Designing a minibinder against the helical face of Csm2

The chemical problem at this site is how to cover exposed aromatic and aliphatic side chains while accommodating the lysines, acids and amides that lie among them. The target is CRISPR type III A-associated protein Csm2 from a Bryobacterales bacterium, possibly just one domain of it, and the binder has 64 residues. All the structures and outcomes here are computed predictions, with no experiment behind them.

Target sequence: MTTNLKSETARQNGARSKGPVTPEGKAIASQNALRHGMLSQTVVLEGESKDLFEQLLTSITAEIQPRTPIETGLVERMATAHWRQMRTWAVQKASLDLEMARPENASGSKPARFATVFKNLCDNSNLLNLVNRYESSFERSYYRALSYVIKLRESAVSQPPNPGLLPPLTSAHATWTPDEPNEPTSEQPT

Starting binder: MSYRRFSPEVQRALALFRRWRRAAGSERDRILREFGEATLALYEDPGQPRHLFDLMRAQARLSR

Modelled complex:
Amino acid sequence: MTTNLKSETARQNGARSKGPVTPEGKAIASQNALRHGMLSQTVVLEGESKDLFEQLLTSITAEIQPRTPIETGLVERMATAHWRQMRTWAVQKASLDLEMARPENASGSKPARFATVFKNLCDNSNLLNLVNRYESSFERSYYRALSYVIKLRESAVSQPPNPGLLPPLTSAHATWTPDEPNEPTSEQPT
Amino acid sequence: MSYRRFSPEVQRALALFRRWRRAAGSERDRILREFGEATLALYEDPGQPRHLFDLMRAQARLSR
Repeated sequence: MTTNLKSETARQNGARSKGPVTPEGKAIASQNALRHGMLSQTVVLEGESKDLFEQLLTSITAEIQPRTPIETGLVERMATAHWRQMRTWAVQKASLDLEMARPENASGSKPARFATVFKNLCDNSNLLNLVNRYESSFERSYYRALSYVIKLRESAVSQPPNPGLLPPLTSAHATWTPDEPNEPTSEQPT
Repeated sequence: MSYRRFSPEVQRALALFRRWRRAAGSERDRILREFGEATLALYEDPGQPRHLFDLMRAQARLSR
């Protein structure tokens, strides 16, 4: 089903989006933009696009709609982890491109050359093996942060979001993620 | 659903890798070509860049 969501959705969904069109929305959007700019300044490397990182963060923020500083931090961890994971994808791609361009790898059809290059790098590249471990670690960090958001939301649904909406329940205190040392040596067996 | 599930594309590439390791003669060359086509498609797909990492990890385990 091709969608005519372009202008129709924007116009009609403007009422559902309360963002920057109100004074309160403009203040919130301004504070979010400042916070996003500060985060991108520390996460985004030279040669990477701060605009793309901020779009990623904005997209995850819009999907999750964090309600608390804890949830906001989890969303930022998700964007940071995914961004760093994409960086590892770029490193893999560049390594494969360089190996495919080497003259000693020029014999045979392109698929056969690629199969040989890919297998040899998998077997022999310490850099790609390290990058692979980082990629996995960033993926785990992303989904761990997402799972904490979901758990916080499930606790809120099981209890009134305020005293008037959920029954009083045990305070299981899934209030924040554990501080991670942010080290790639996390030893979580499969 | 974490990092342990492979996409159907990666699973197919792994199956070809296993067959290639056991094959000989012209069958080995044919399977290598099929494996290369499957992995080259993953390499050239800008929308699924992490499939090659999944394949790399799985191949490393099979090569132990």

The binder docks mainly through its second and third helices. Helix 2 lies against the target's Pro111, Phe114 and Ala115, while helix 3 covers the target's Trp89 and Phe118 and reaches a polar stretch from Asn132 to Glu139. Each design is made from the best one so far, which I call the template, and compared with it.

The first design changes tyrosine 3 to arginine, and what that produces, where the target is concerned, is unaltered predicted binding. The binder's Tyr3 sits in a loop near the N terminus and only grazes the target's Glu139. Arginine could in principle pair with an acid, but here it finds no lasting partner. The template stays.

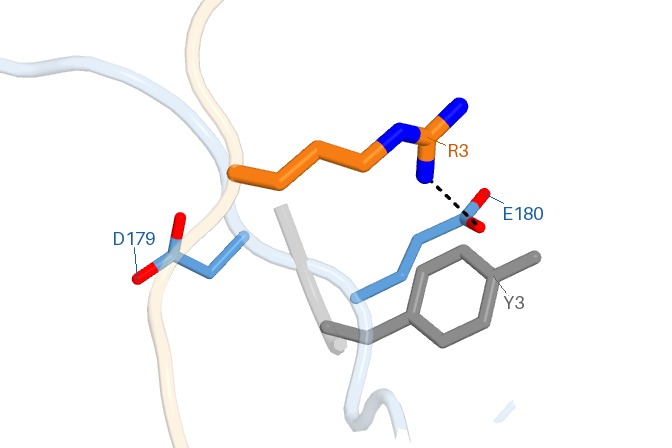
Tyrosine 3 to arginine near the target's Asp179 and Glu180, with the old binder laid onto the new pose, the old side chain gray, the new one orange and target residues blue. The close-ups each come from a single predicted structure, whose polar contacts are dashed; the discussion ignores those that don't recur across predictions.

Next come arginine 50 to methionine and methionine 56 to tryptophan, both in helix 3. The way I see it, the pair is a predicted gain for binding. Met56 lies against the target's Phe118, Cys122, Leu128 and Asn132. Trp56 keeps these, reaches Leu121 and Asn129, and hydrogen bonds to Asn129. An indole, broad and greasy but with a hydrogen bond donor, looks well suited to such a mixed patch. Met50 still touches the target's Trp89 but gives up the salt bridge to Glu139, and the pose shifts. I suspect the tryptophan, though neither mutation is tried alone. Both enter the template.

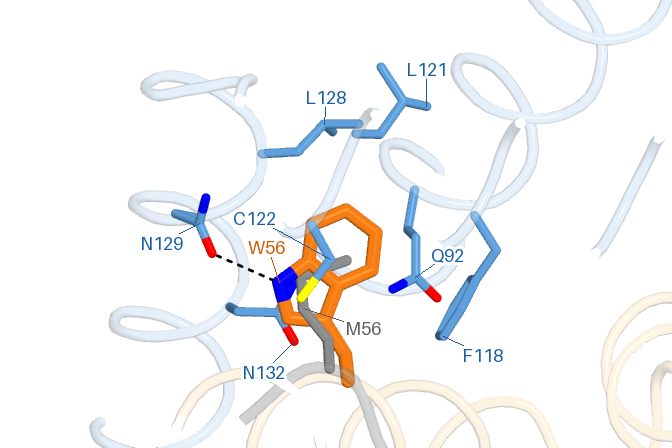
Methionine 56 to tryptophan among the target's Phe118, Leu121, Cys122, Leu128, Asn129 and Asn132.

With leucine 40 to phenylalanine and methionine 50 to leucine, the binder is expected to bind far less tightly. In the template, Leu40 of helix 2 fits against the target's Lys110, Pro111 and Phe114, and Met50 rests on Trp89. The variant has no reliable docked structure, so there are no new contacts to read. The ring may be too bulky, or the branched leucine may sit poorly on Trp89. Neither is kept.

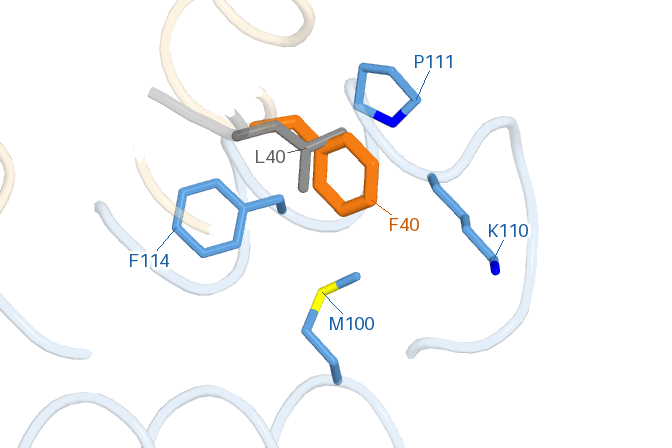
Leucine 40 to phenylalanine beside the target's Lys110, Pro111 and Phe114.

As for methionine 50 to arginine with arginine 57 to methionine, this binder is predicted to hold the target more loosely. The template's Arg57, in helix 3, hydrogen bonds to the backbone of the target's Asn132 and forms a salt bridge with Glu135, and methionine can do neither. That is a plausible cause, but the pose is too uncertain to show it, or to show whether Arg50 takes over Met50's contact with Trp89. The template stands.

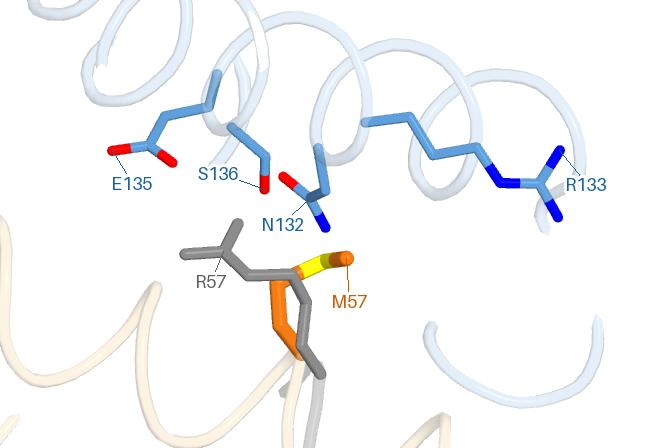
Arginine 57 to methionine near the target's Asn132, Glu135 and Ser136.

Versus the template, the design with leucine 52 to methionine and leucine 55 to glutamate is predicted to be much the weaker binder. Both leucines project from helix 3 onto the target's Phe118. Burying a carboxylate against an aromatic face is usually costly, which makes Glu55 suspect, but no trustworthy pose emerges and Met52 may share the blame. Both are dropped.

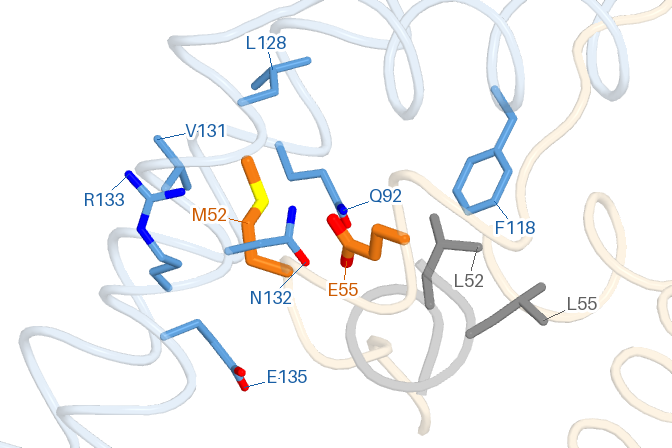
Leucine 52 to methionine and leucine 55 to glutamate, laid onto the earlier design's pose, with the target's Gln92, Phe118 and Leu128.

What leucine 52 to asparagine plus leucine 55 to phenylalanine produces is far weaker predicted binding. Again the docking is unreliable. One of the leucines covering the target's Phe118 becomes polar and the other bulkier, so my inference is that this ring needs a cover that is both nonpolar and the right shape. The leucines stay.

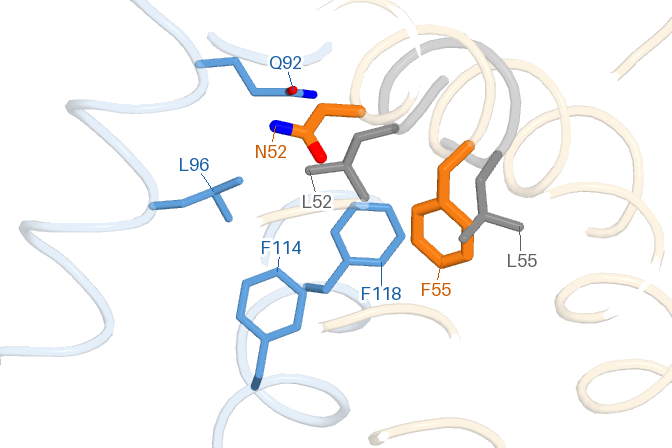
Leucine 52 to asparagine and leucine 55 to phenylalanine, laid onto the earlier design's pose, with the target's Gln92, Leu96, Phe114 and Phe118.

Then we have arginine 5 to isoleucine with glutamate 37 to tyrosine, which I read as a loss for predicted binding. Loop position 5 has no steady contact with the target either way. In helix 2, Tyr37 leans on the target's Pro111 just as Glu37 does, and the binder's Arg4 even gains a salt bridge to Glu135. The contacts don't explain the loss. The template is unchanged.

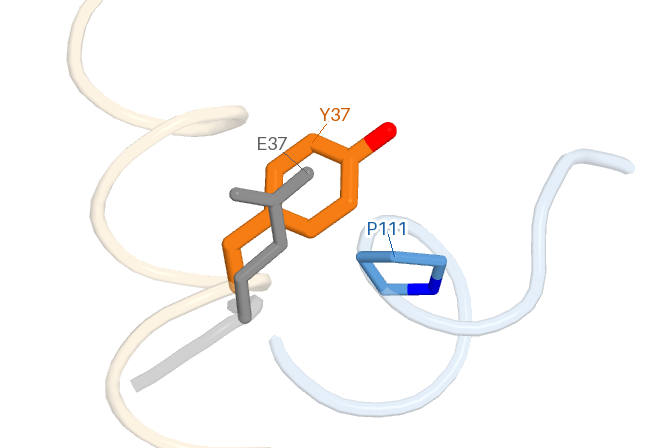
Glutamate 37 to tyrosine next to the target's Pro111.

With phenylalanine 35 to tyrosine, the binder is expected to bind more tightly. Either ring, in helix 2, rests on the target's Ala115. The added hydroxyl makes no evident hydrogen bond to the target, and the binder's Gln59 loses touch with Phe118. So although the gain belongs to this one mutation, the contacts offer no reason for it. Tyr35 joins the template.

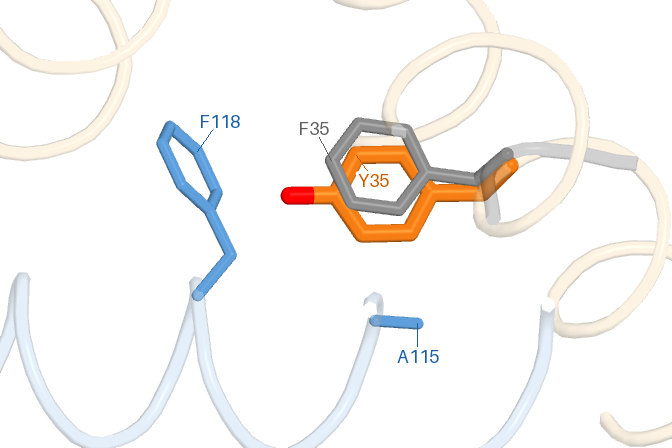
Phenylalanine 35 to tyrosine beside the target's Ala115 and Phe118.

As for leucine 52 to asparagine on its own, the modelled binder holds the target far more loosely. Leu52 packs against the target's Phe118, whereas Asn52 merely brushes that ring and Gln92. The binder's Tyr43 picks up a hydrogen bond to the backbone of Lys93, evidently not enough to compensate. A polar amide seems a poor replacement for leucine's hydrocarbon surface, and it could by itself account for the earlier result with Asn52 and Phe55. Leu52 remains.

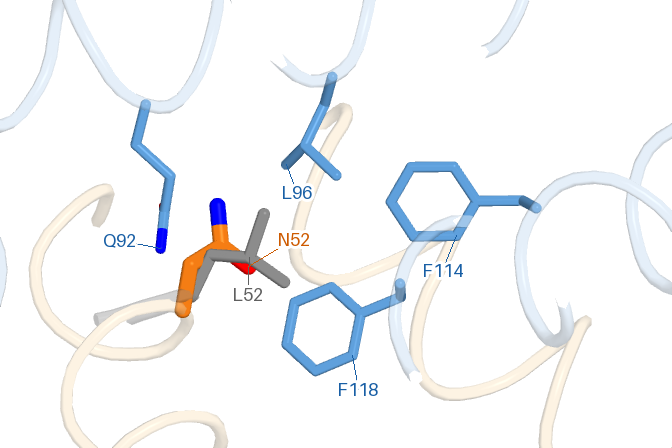
Leucine 52 to asparagine among the target's Gln92, Leu96, Phe114 and Phe118.

Versus the template, the design with threonine 39 to valine and alanine 60 to valine is predicted to be the stronger binder. Thr39 in helix 2 touches the target's Phe114, and Val39, with a methyl in place of the hydroxyl, touches Phe118 too. Ala60 in helix 3 hardly reaches the target's Cys122, while Val60 settles against it. The pose shifts, bringing the binder's Leu32 onto Ala115, Leu52 onto Gln92 and Gln59 back onto Phe118, while Phe53 leaves Val131. Snugger nonpolar packing is the likely explanation, with the credit undivided. Both valines go into the template.

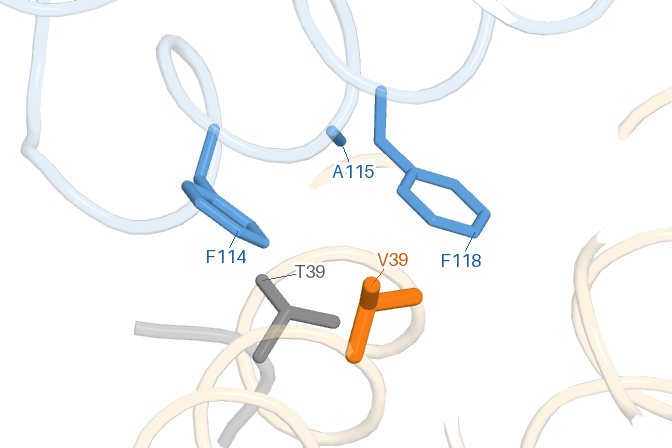
Threonine 39 to valine with the target's Phe114, Ala115 and Phe118.

What tyrosine 43 to serine produces is weaker computed binding. Tyr43, in helix 2, lies against the target's Lys93, Leu96 and Phe114 and hydrogen bonds to Lys93 and Asp97. Serine retains only the Phe114 contact, and the pose moves. It is probably too short to fill the space, although this mutation removes packing and hydrogen bonds together. The template keeps Tyr43.

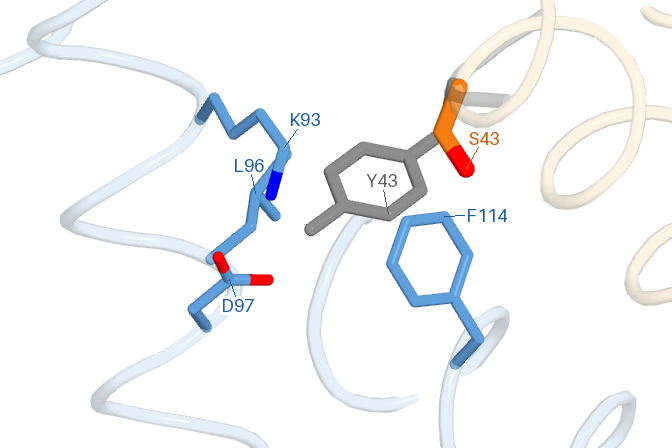
Tyrosine 43 to serine facing the target's Lys93, Leu96, Asp97 and Phe114.

The way I see it, phenylalanine 53 to isoleucine is a non-event for predicted binding. Phe53 spreads from helix 3 over the target's Thr88, Trp89, Gln92, Asn132 and Glu135. Ile53 lets go of Thr88 and Gln92 but holds the rest, and the binder's Arg57 gains a hydrogen bond to Ser136. A sizeable hydrophobe apparently suffices here, aromatic or not. With nothing gained overall, Phe53 stays.

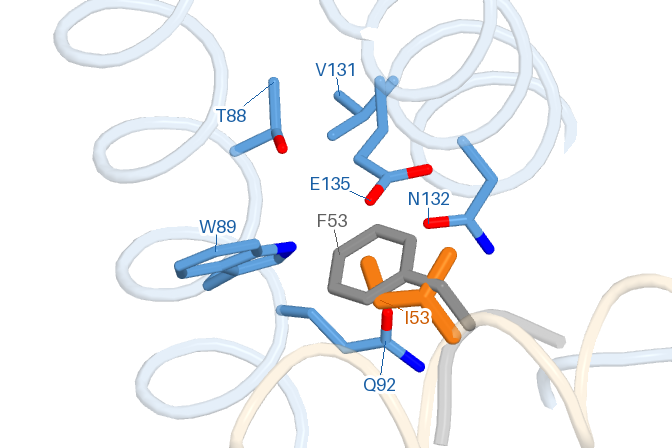
Phenylalanine 53 to isoleucine among the target's Thr88, Trp89, Gln92, Asn132 and Glu135.

With arginine 57 to valine, the binder is expected to bind much less tightly. Arg57 bonds to the backbone of the target's Asn132, pairs with Glu135 and lies against Ser136. Val57 has neither the reach nor the charge, and only skims Asn132. Elsewhere the binder's Trp56 gains Gln92 and Tyr43 loses Leu96. This single mutation suggests that the arginine is a polar anchor, and the template retains it.

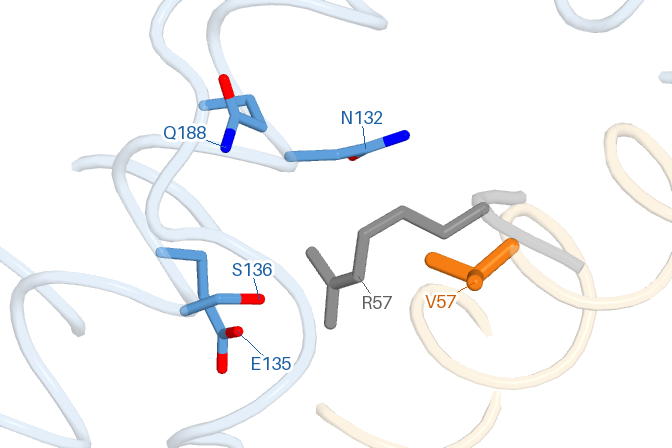
Arginine 57 to valine near the target's Asn132, Glu135 and Ser136.

As for proline 49 to histidine with arginine 57 to phenylalanine, the prediction is a far looser hold on the target. His49, early in helix 3, touches the target's Trp89 as the proline does. Phe57 gives up the arginine's bonds to Asn132 and Glu135 and makes no stable contact in return. The histidine may contribute, but losing the arginine looks like reason enough. Neither mutation is carried forward.

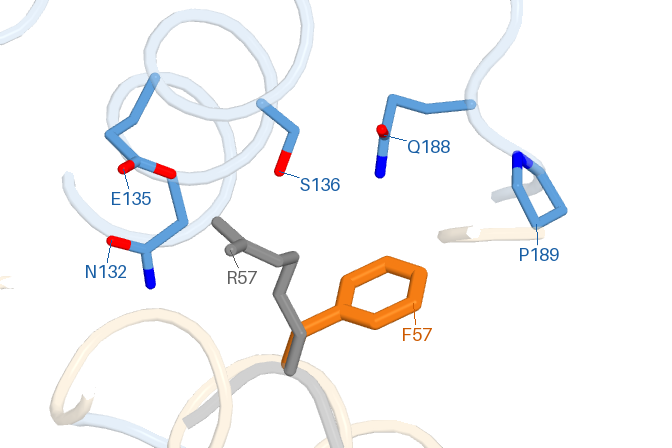
Arginine 57 to phenylalanine near the target's Asn132, Glu135 and Ser136.

Versus the template, the design with arginine 57 to tryptophan and glutamine 59 to isoleucine is predicted to be a far weaker binder. Ile59, in helix 3, extends the glutamine's contact with the target's Phe118 to Lys119 and Cys122. Trp57 rests on Asn132 without the hydrogen bond or the Glu135 salt bridge, and the binder's Trp20 and Leu32 lose Lys119 and Ala115. Bulk seems no substitute for the guanidinium group, and any benefit from Ile59 is hidden. The template holds.

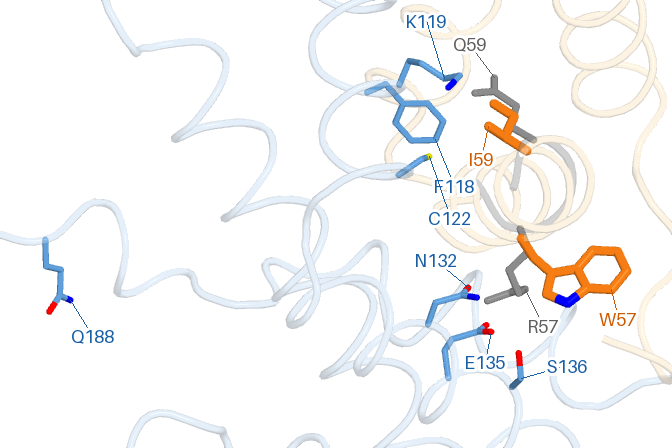
Arginine 57 to tryptophan and glutamine 59 to isoleucine, with the target's Phe118, Lys119, Cys122, Asn132 and Glu135.

What tyrosine 3 to leucine plus tyrosine 43 to phenylalanine produces is essentially unaltered predicted binding. Loop position 3 has no regular contact before or after. Phe43 loses the hydrogen bonds to the target's Lys93 and Asp97 but preserves the packing with Lys93, Leu96 and Phe114. Set beside the serine result, this suggests that the ring matters more than the hydroxyl. The template stays as it is.

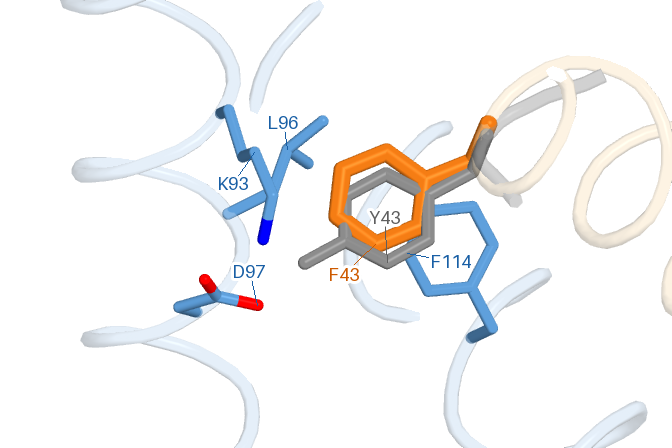
Tyrosine 43 to phenylalanine with the target's Lys93, Leu96, Asp97 and Phe114.

Next are glutamate 37 to arginine and methionine 50 to arginine, which together I read as a predicted gain for binding. Arg37 keeps the contact with the target's Pro111. Arg50 lies on Trp89 like the methionine and adds salt bridges to Glu135 and Glu139, while the binder's Glu44 loses its bridge to Lys110. Arginine plausibly suits a ring flanked by acids, though Arg37 may help too. This also hints that Met50 was a passenger when it arrived with Trp56, and that Met57 was the trouble when Arg50 last returned. Both arginines are kept.

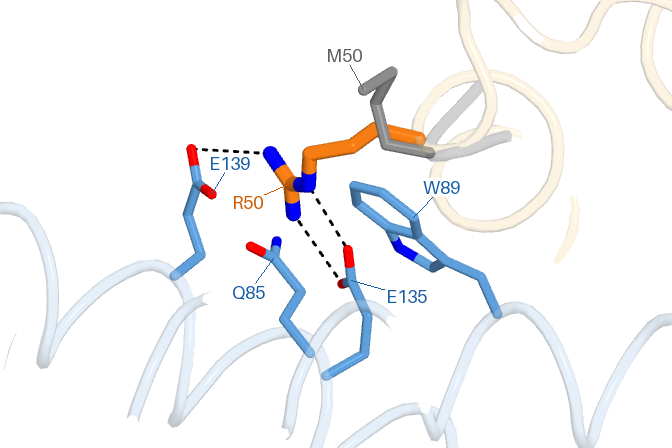
Methionine 50 to arginine with the target's Gln85, Trp89, Glu135 and Glu139.

That design is the best overall, predicted to bind far better than the start and with a confidently modelled interface. It carries Tyr35, Arg37, Val39, Trp56 and Val60, with position 50 back at its original arginine.

Final binder: MSYRRFSPEVQRALALFRRWRRAAGSERDRILREYGRAVLALYEDPGQPRHLFDLWRAQVRLSR

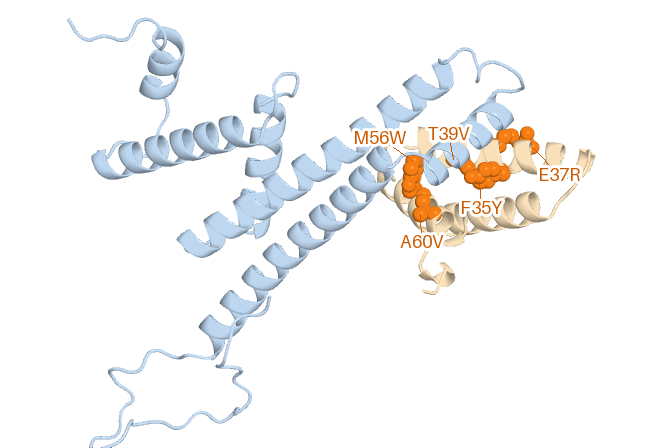
The whole final complex, with the target pale blue, the binder pale orange and the side chains that differ from the start as orange spheres.

What the predictions favor for this target is a close-fitting nonpolar center with arginines at its acidic edge. Around the target's Phe114 and Phe118, that means Val39, Leu40, Leu52 and Leu55, with Leu52 the best supported individually. Position 43 wants an aromatic ring, and position 53 accepts phenylalanine or isoleucine. The favored designs put Trp56 in the patch by the target's Leu121 and Asn129, Val60 on Cys122 and Tyr35 on Ala115. Arg57 should meet the target's Asn132 and Glu135, and Arg50, accompanied by Arg37, should reach across Trp89 to the glutamates. The predictions argue against polar side chains in place of the leucines over Phe118, against shrinking position 43, and against trading Arg57 for a hydrophobe, small or large.